Side-chain swaps in a minibinder against a cupin domain-containing protein

The target is a cupin domain-containing protein: MPLIRPEAMLVEDEDAPGGIIRSQWISEPGGLQQFGALIQTIPPGASTSRNHWHAHEDEMLLLLEGSLLLHEGGVVTPMQPGDAATFAAGVAIGHHLENASDHPARLLVVGTRAPTDIITYTEDGRRCVRVRALPEDLWVDSEGRLL

The starting minibinder is: SFEADLEELLDYLDELFKGKIPSDVEFIKRVAAEYLRRQGPPVLARSLRARRNGESLRTNRPR

Modelled complex:
């Protein structure tokens, strides 16, 4: 279906630092295969993720409502509705977005779907090894051992 | 057999990286091989068919 109304989006609630994030997937009901696209709602006090970067996947965020703080390489930058953040694959600078306000924030998230990826969590050195041909992500410790 | 499934995965990864040279291909191969060693034989054939036909993990930002 070329038109995806909000009620047709696939809803998932996920734990994240500081709260539960609601994800409304557009790409899945739309049948998109080369990238994921979703609307995320970030409650007050929550962050989009732990601080991380992707080896093989590009990511773009567009803030729709509310306000967020972009954390990138230790630099904190405020975002307002209409601001975008881009994170190119292989740029080894960890990032995450924090809702330090008292209102929910909503953003469009778009990420590419590479056949493989490595997501590095900069705070403890854990990595997620993604091989999309496999049925699950493969978590390794800071020393590279499969958990 | 496990050896045949492992060889098929490694060949698949080699073909997948052909023309692309990620700096970490050996790391990915090692981790994936260890995963298959723990799982046993039939997992790979089902996963490869599903993933190659455009089915993928939805999230791009794991927790």
């Amino acid at each position: 279906m070329p038109l995806i109304r909000p009620e047709a989006m696939l809803v998932e609630d996920e734990d994240a630092p500081g709260g539960i994030i609601r994800s409304q997937w557009i790409s899945e009901p739309g049948g998109l295969q080369q990238f994921g696209a979703l609307i995320q709602t970030i409650p007050p006090g929550a962050s989009t993720s732990r601080n991380h970067w992707h080896a093989h996947e590009d990511e773009m965020l567009l803030l729709l409502e509310g306000s967020l703080l972009l954390h990138e390489g230790g630099v904190v930058t405020p975002m307002q509705p209409g601001d975008a953040a881009t994170f190119a694959a292989g740029v080894a600078i960890g990032h995450h977005l924090e809702n330090a306000s008292d209102h929910p924030a909503r953003l469009l998230v778009v990420g590419t779907r590479a056949p493989t990826d490595i997501i590095t969590y900069t705070e403890d050195g854990r990595r997620c090894v993604r091989v999309r041909a496999l049925p699950e992500d493969l978590w390794v410790d800071s020393e590279g051992r499969l958990l | 057999s496990f050896e045949a499934d492992l060889e098929e995965l490694l060949d698949y990864l080699d073909e997948l990286f052909k023309g692309k040279i990620p700096s970490d291909v050996e790391f990915i191969k090692r981790v994936a091989a260890e995963y298959l060693r723990r799982q046993g034989p039939p997992v790979l054939a089902r996963s490869l068919r599903a993933r190659r036909n455009g089915e993928s993990l939805r999230t791009n930002r794991p927790r």

Every structure here is a prediction, and every statement about binding is inferred from those models, with nothing measured.

The first design makes the swaps V31F+P62M in the starting binder and ranks far worse. Binder V31, on helix 2, sits against target V129, L138 and V140, while P62, in the C-terminal loop, rests on target W139. The variant cannot be placed on the target reliably, so there are no new contacts to read. Phenylalanine may be too bulky at 31, but either swap could be responsible. The start remains the parent sequence, meaning the best so far, on which each design is built and against which it is judged.

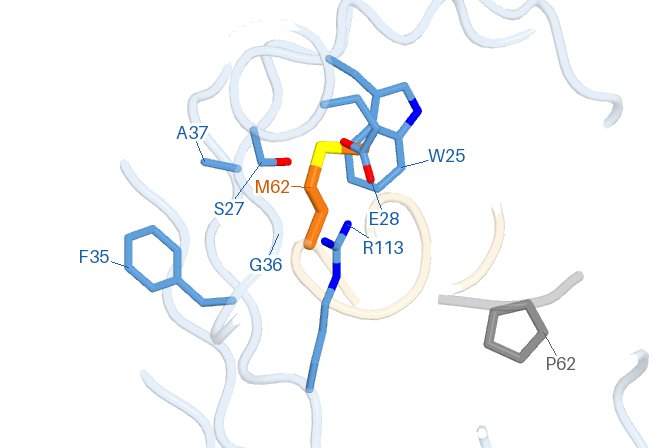
P62M, with the variant laid onto the earlier pose, shows the old side chain in gray, the new one in orange and target residues including W25, E28 and R113 in blue. These views use one predicted model apiece and draw its polar contacts as dashes; the text counts only contacts that most of the models share.

With I28V+R58N, the modelled interface improves greatly. On helix 2, the smaller V28 keeps target I118 and V129 and lets go of T116. In the loop, R58 has a salt bridge to target E12 and leans on W25. N58 instead lies along target R132 and L134, hydrogen bonding backbone to backbone, and also touches E136 and hydrogen bonds to D137. The pose shifts, binder N60 gains hydrogen bonds to target R132 and D137, and binder R61 takes over at target W25. The loop's new pairing is a plausible cause, though the swaps are not separated. Both carry forward.

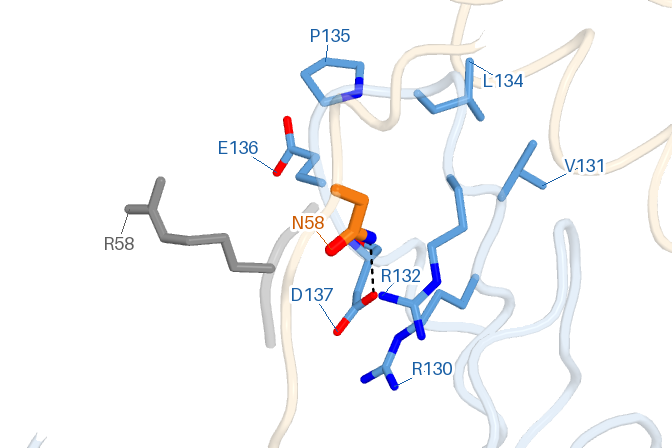
R58N is shown beside target R132, L134, E136 and D137, with the old binder laid onto the new pose.

L16V is predicted to impair binding. Either side chain reaches target P115 from helix 1, but the backbones of binder N58 and N60 lose hydrogen bonds to target R132. Valine is shorter and less comfortable in a helix, so it may seat the binder less well, though the local contacts do not show how. L16 stays.

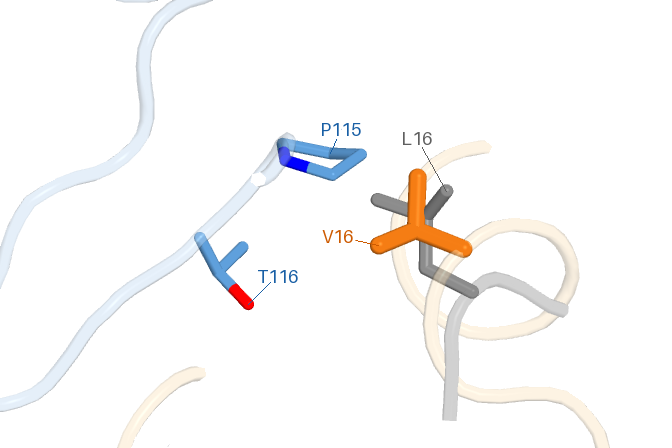
L16V is shown next to target P115 and T116.

L16M+N58R ranks far worse than the parent sequence. Methionine still meets target P115. Arginine at 58 forms a salt bridge with target D137 but gives up the backbone pairing with R132 and L134. The pose shifts, binder L57 loses its own pairing with target R132, and binder L36 leaves target L134. This suggests that a salt bridge cannot replace the paired loop, although M16 may share the blame. Neither swap is kept.

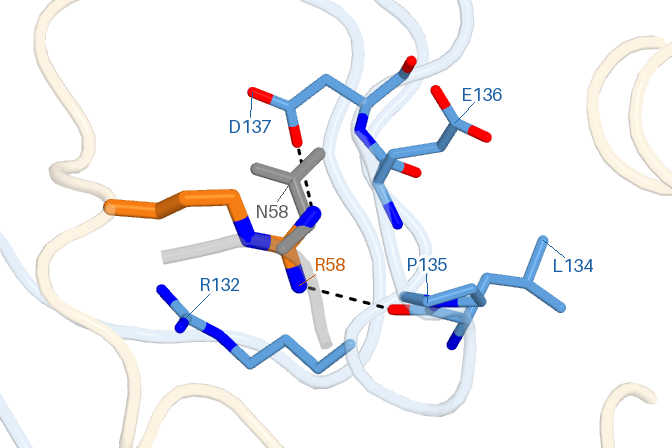
N58R appears near target R132, L134 and D137, with the old binder laid onto the new pose.

L9F+P62A is predicted to improve binding. On helix 1, L9 only grazes target L134, whereas the larger F9 covers both A133 and L134. In the loop, A62 turns a faint contact with target R130 into a hydrogen bond from its backbone, perhaps because removing proline frees the main chain. Binder R63 gains hydrogen bonds to target Q40 and Y121, while binder D24 loses its bond to target H56. The gain could come from either swap, and both join the parent sequence.

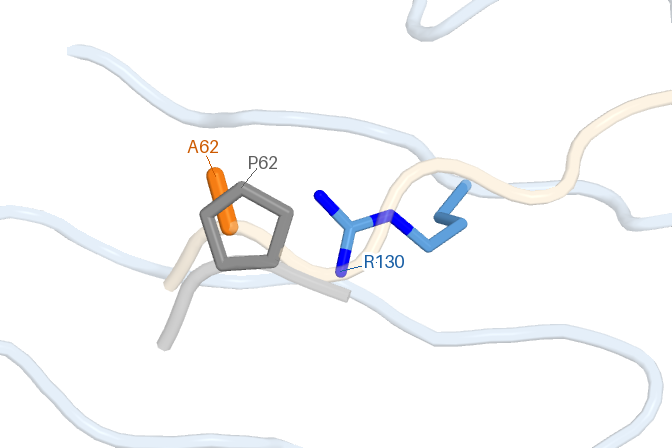
P62A is shown with target R130.

R30Y+A32V leaves the ranking about where it is. Binder R30 hydrogen bonds to the backbone of target G144, which tyrosine merely brushes. Further along helix 2, V32 settles against target L134, which alanine hardly reaches. A lost hydrogen bond and added nonpolar contact may cancel, and the parent sequence is unchanged.

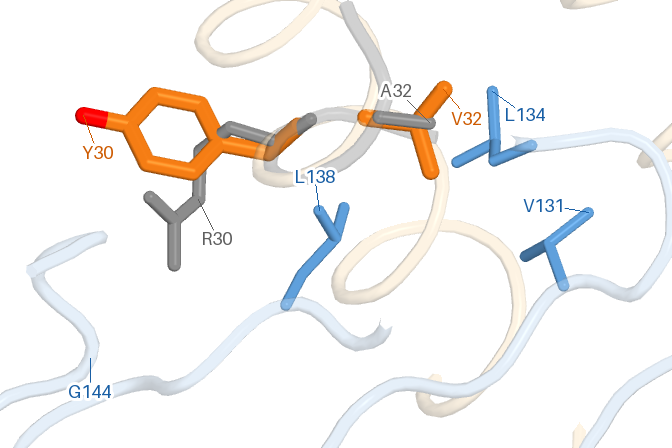
A32V and R30Y are shown among target V131, L134, L138 and G144.

For F27L+R46K, predicted binding is about the same. F27 on helix 2 spreads across target I118, R127, V129 and V140, and leucine retains only R127. Binder V31 also trades target L138 and V140 for L146. On helix 3, R46 skims target P135 and lysine makes no lasting contact. The contacts do not explain why so much lost packing costs so little. Neither swap carries forward.

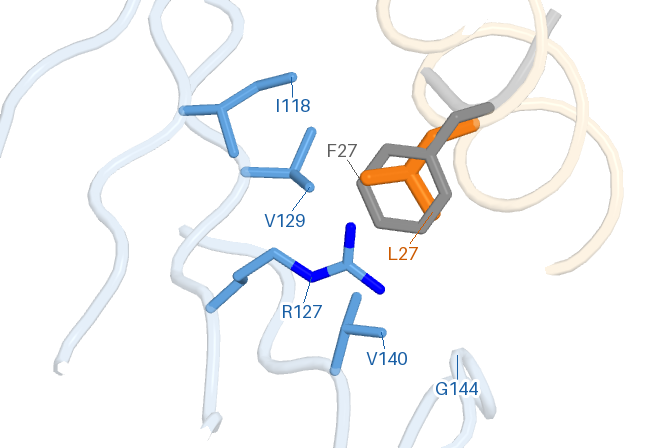
F27L is shown against target I118, R127, V129 and V140.

S47A+S56P also ranks about level. Alanine on helix 3 lacks the hydroxyl with which S47 bonds to the backbone of target A133, while proline in the loop makes firmer contact with target R132 than S56 does. Binder D24 regains its bond to target H56, and binder R63 loses its bond to target Y121. These exchanges may offset one another, and both serines stay.

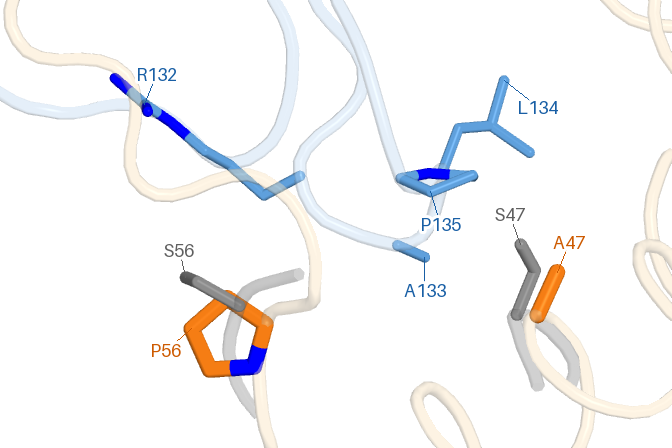
S47A and S56P are shown along target R132, A133, L134 and P135.

The modelled interface deteriorates with K20L+V28I. K20, in the loop after helix 1, lies against target H56, and leucine does not hold that contact. I28 touches the same target residues as valine, I118 and V129, so its extra carbon finds no new partner. Losing the lysine contact or crowding position 28 could each explain the result. The parent sequence keeps K20 and V28.

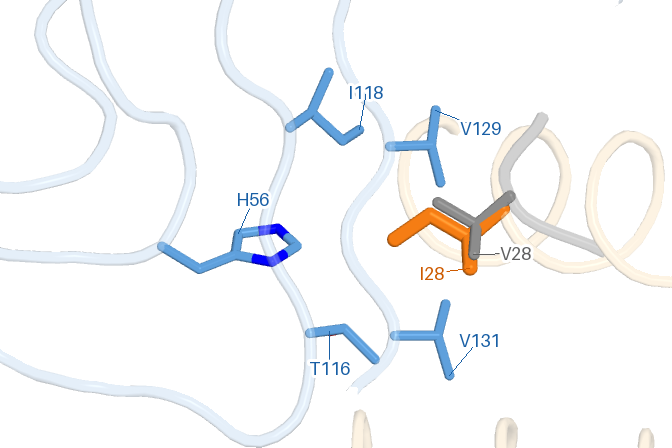
V28I is shown with target H56, T116, I118, V129 and V131.

F17M ranks better. On helix 1, phenylalanine contacts target H56 and T116, whereas methionine contacts only T116, and the hydrogen bond from binder D24 to target H56 returns. As a lone swap, it can take the credit. A slimmer, flexible side chain may leave the histidine room to meet the aspartate, although that bond also returns with S47A+S56P without a net gain. M17 is carried forward.

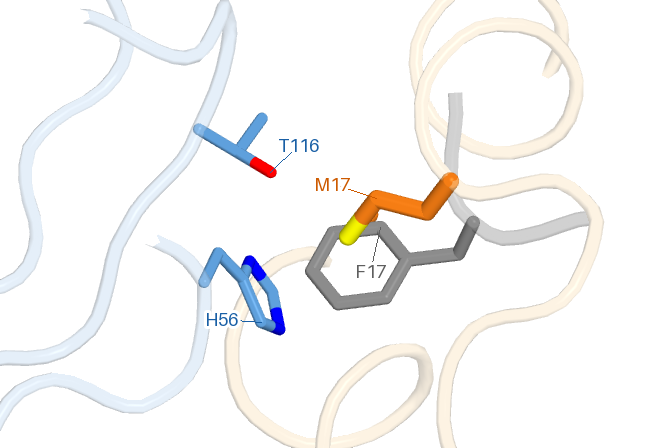
F17M is shown beside target H56 and T116.

With L16F+R51A, the modelled interface improves. F16 stays on target P115, and aromatic faces often stack well on proline rings, which would fit the poorer result with the small valine here. On helix 3, R51 has no stable partner on the target and A51 just reaches target A133. Binder A50 now also rests on A133, and binder M17 picks up target H56, while binder N60 leaves target R130. The ring, the removal of an idle arginine or both may help, and both swaps enter the parent sequence.

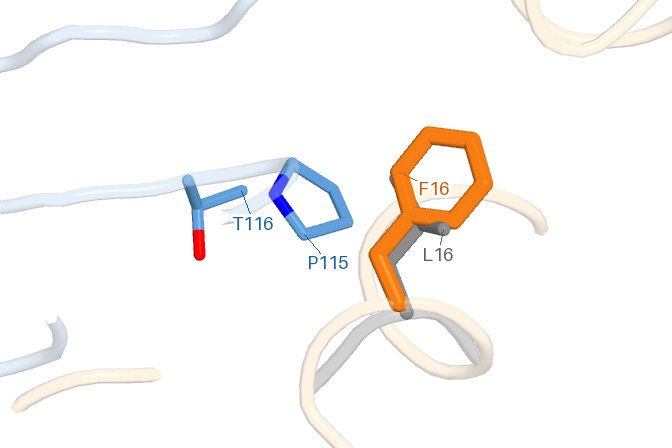
L16F is shown next to target P115 and T116.

N58Y+N60Q makes little difference to predicted binding. Y58 preserves the backbone pairing with target R132 and L134 and the hydrogen bond to D137, and adds a bond to R130. Q60 loses the bonds that N60 makes to target R132 and D137. Gains at 58 may balance losses at 60, and the pairing evidently does not require asparagine. The parent sequence stands.

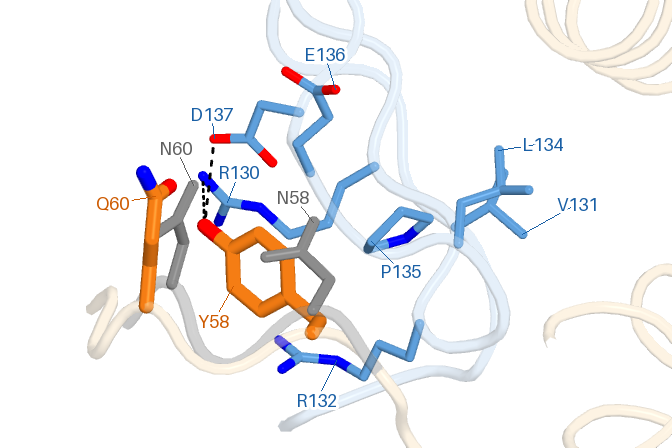
N58Y and N60Q are shown along the target stretch from R130 to D137.

A32T+R63F ranks about the same as the parent sequence. Threonine at 32 reaches target L134, much as valine does. The terminal R63 is by now only loosely near target H52, H54, E59, V109 and Y121, whereas phenylalanine nestles among target W25, G36, L38, V109, V110 and G111. Meanwhile binder N58 loses a backbone hydrogen bond to target R132, and binder R61 its salt bridge to target E28. Burying the tail may come at the expense of the preceding loop. Neither swap is kept.

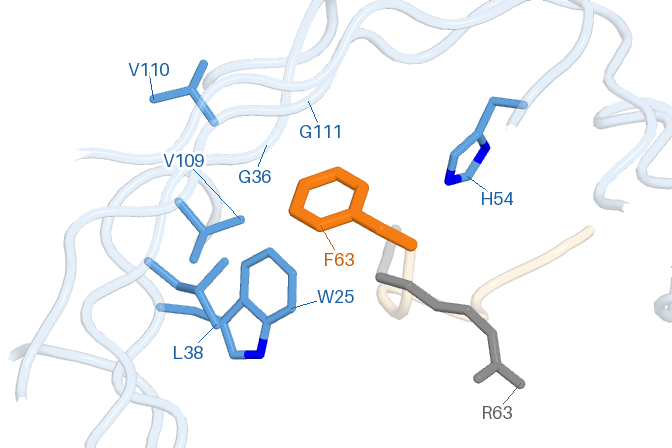
R63F is shown among target W25, G36, L38, V109, V110 and G111.

With V31L, the modelled interface holds steady. Leucine keeps target V129 and V140 and exchanges L138 for L146. This nonpolar patch seems to accept either aliphatic side chain, and V31 stays.

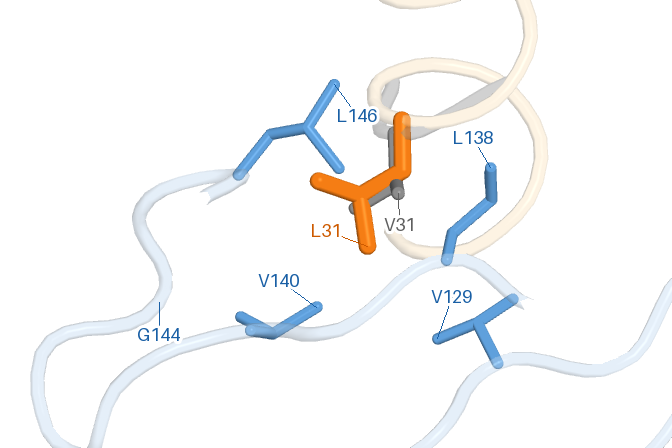
V31L is shown against target V129, L138, V140 and L146.

L57I+R61S has no clear effect on the ranking. I57 reproduces the backbone pairing of L57 with target R132 and its contacts with A133, L134 and P135. Serine gives up the salt bridges from R61 to target E12 and E28 and most of its contact with W25, but also removes a positive charge from beside target R113. Lost attraction and relieved repulsion may balance. The parent sequence is retained.

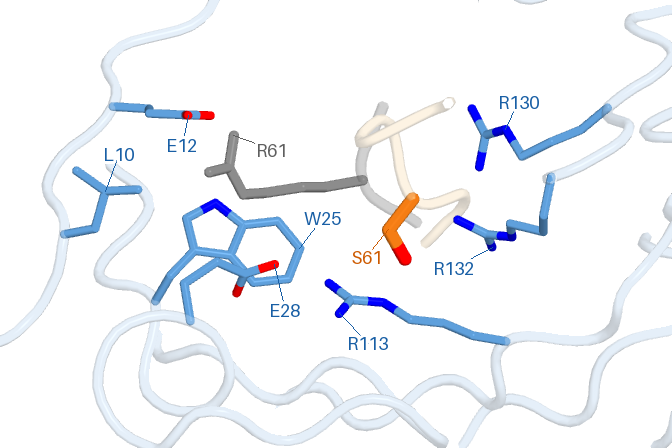
R61S is shown near target E12, W25, E28 and R113.

V43F+R63I is predicted to bind about as well as the parent sequence. Position 43 on helix 3 touches target P135 with either side chain. I63 fills much the same site as F63, including target W25, L38 and V109, and again binder N58 loses a backbone bond to target R132 and binder R61 its salt bridge to target E28. The repeat supports a trade between tail packing and loop contacts. Neither swap is adopted.

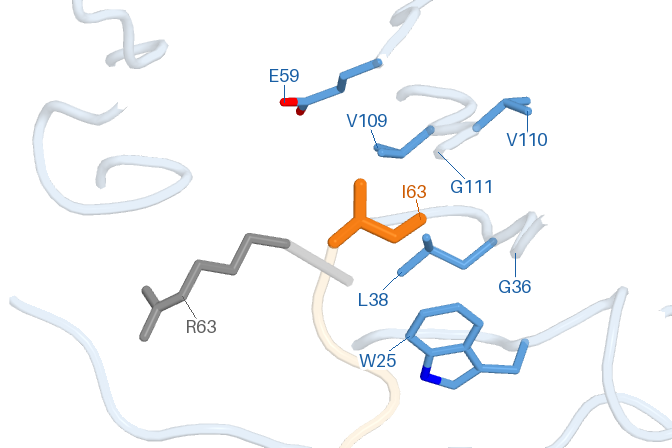
R63I is shown among target W25, L38, E59 and V109.

The best design overall is the start plus L9F+L16F+F17M+I28V+R51A+R58N+P62A. It ranks far better than the start, and its interface is predicted with confidence. Its sequence is: SFEADLEEFLDYLDEFMKGKIPSDVEFVKRVAAEYLRRQGPPVLARSLRAARNGESLNTNRAR

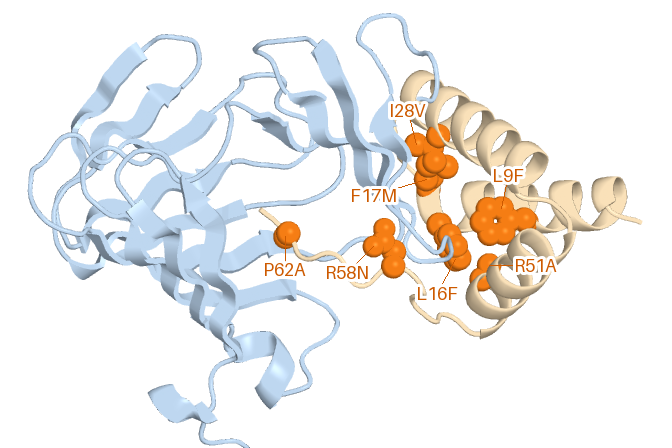
The whole final complex shows the target in pale blue and the binder in pale orange, with side chains that differ from the start as orange spheres.

Against this target, the predictions favor nonpolar helix faces combined with a loop that pairs with the target's backbone. On helix 2, binder F27, V28 and V31 cover the patch around target I118, V129 and V140, with leucine tolerated at 27 and 31. Binder Y35 lies on the target stretch around L134 to L138, and binder D24 and R38 hydrogen bond to target H56 and to the backbone of L146 and L147 respectively, though no swap tests these positions. On helix 1, the favored set is an aromatic ring at 9 for target A133 and L134, another at 16 for target P115, and a flexible methionine at 17, of which only the methionine is shown to help by itself. In the loop, binder 57 and 58 should keep their backbone pairing with target R132 and L134, with an aliphatic residue at 57 and a neutral hydrogen-bonding one at 58.

The predictions disfavor valine at 16 and, on evidence from paired swaps only, arginine at 58 and the combinations V31F+P62M and K20L+V28I. Added nonpolar bulk at binder 32, 43 or 63 brings no net predicted gain in the pairs tried, so new packing is worth weighing against the polar contacts lost along with it.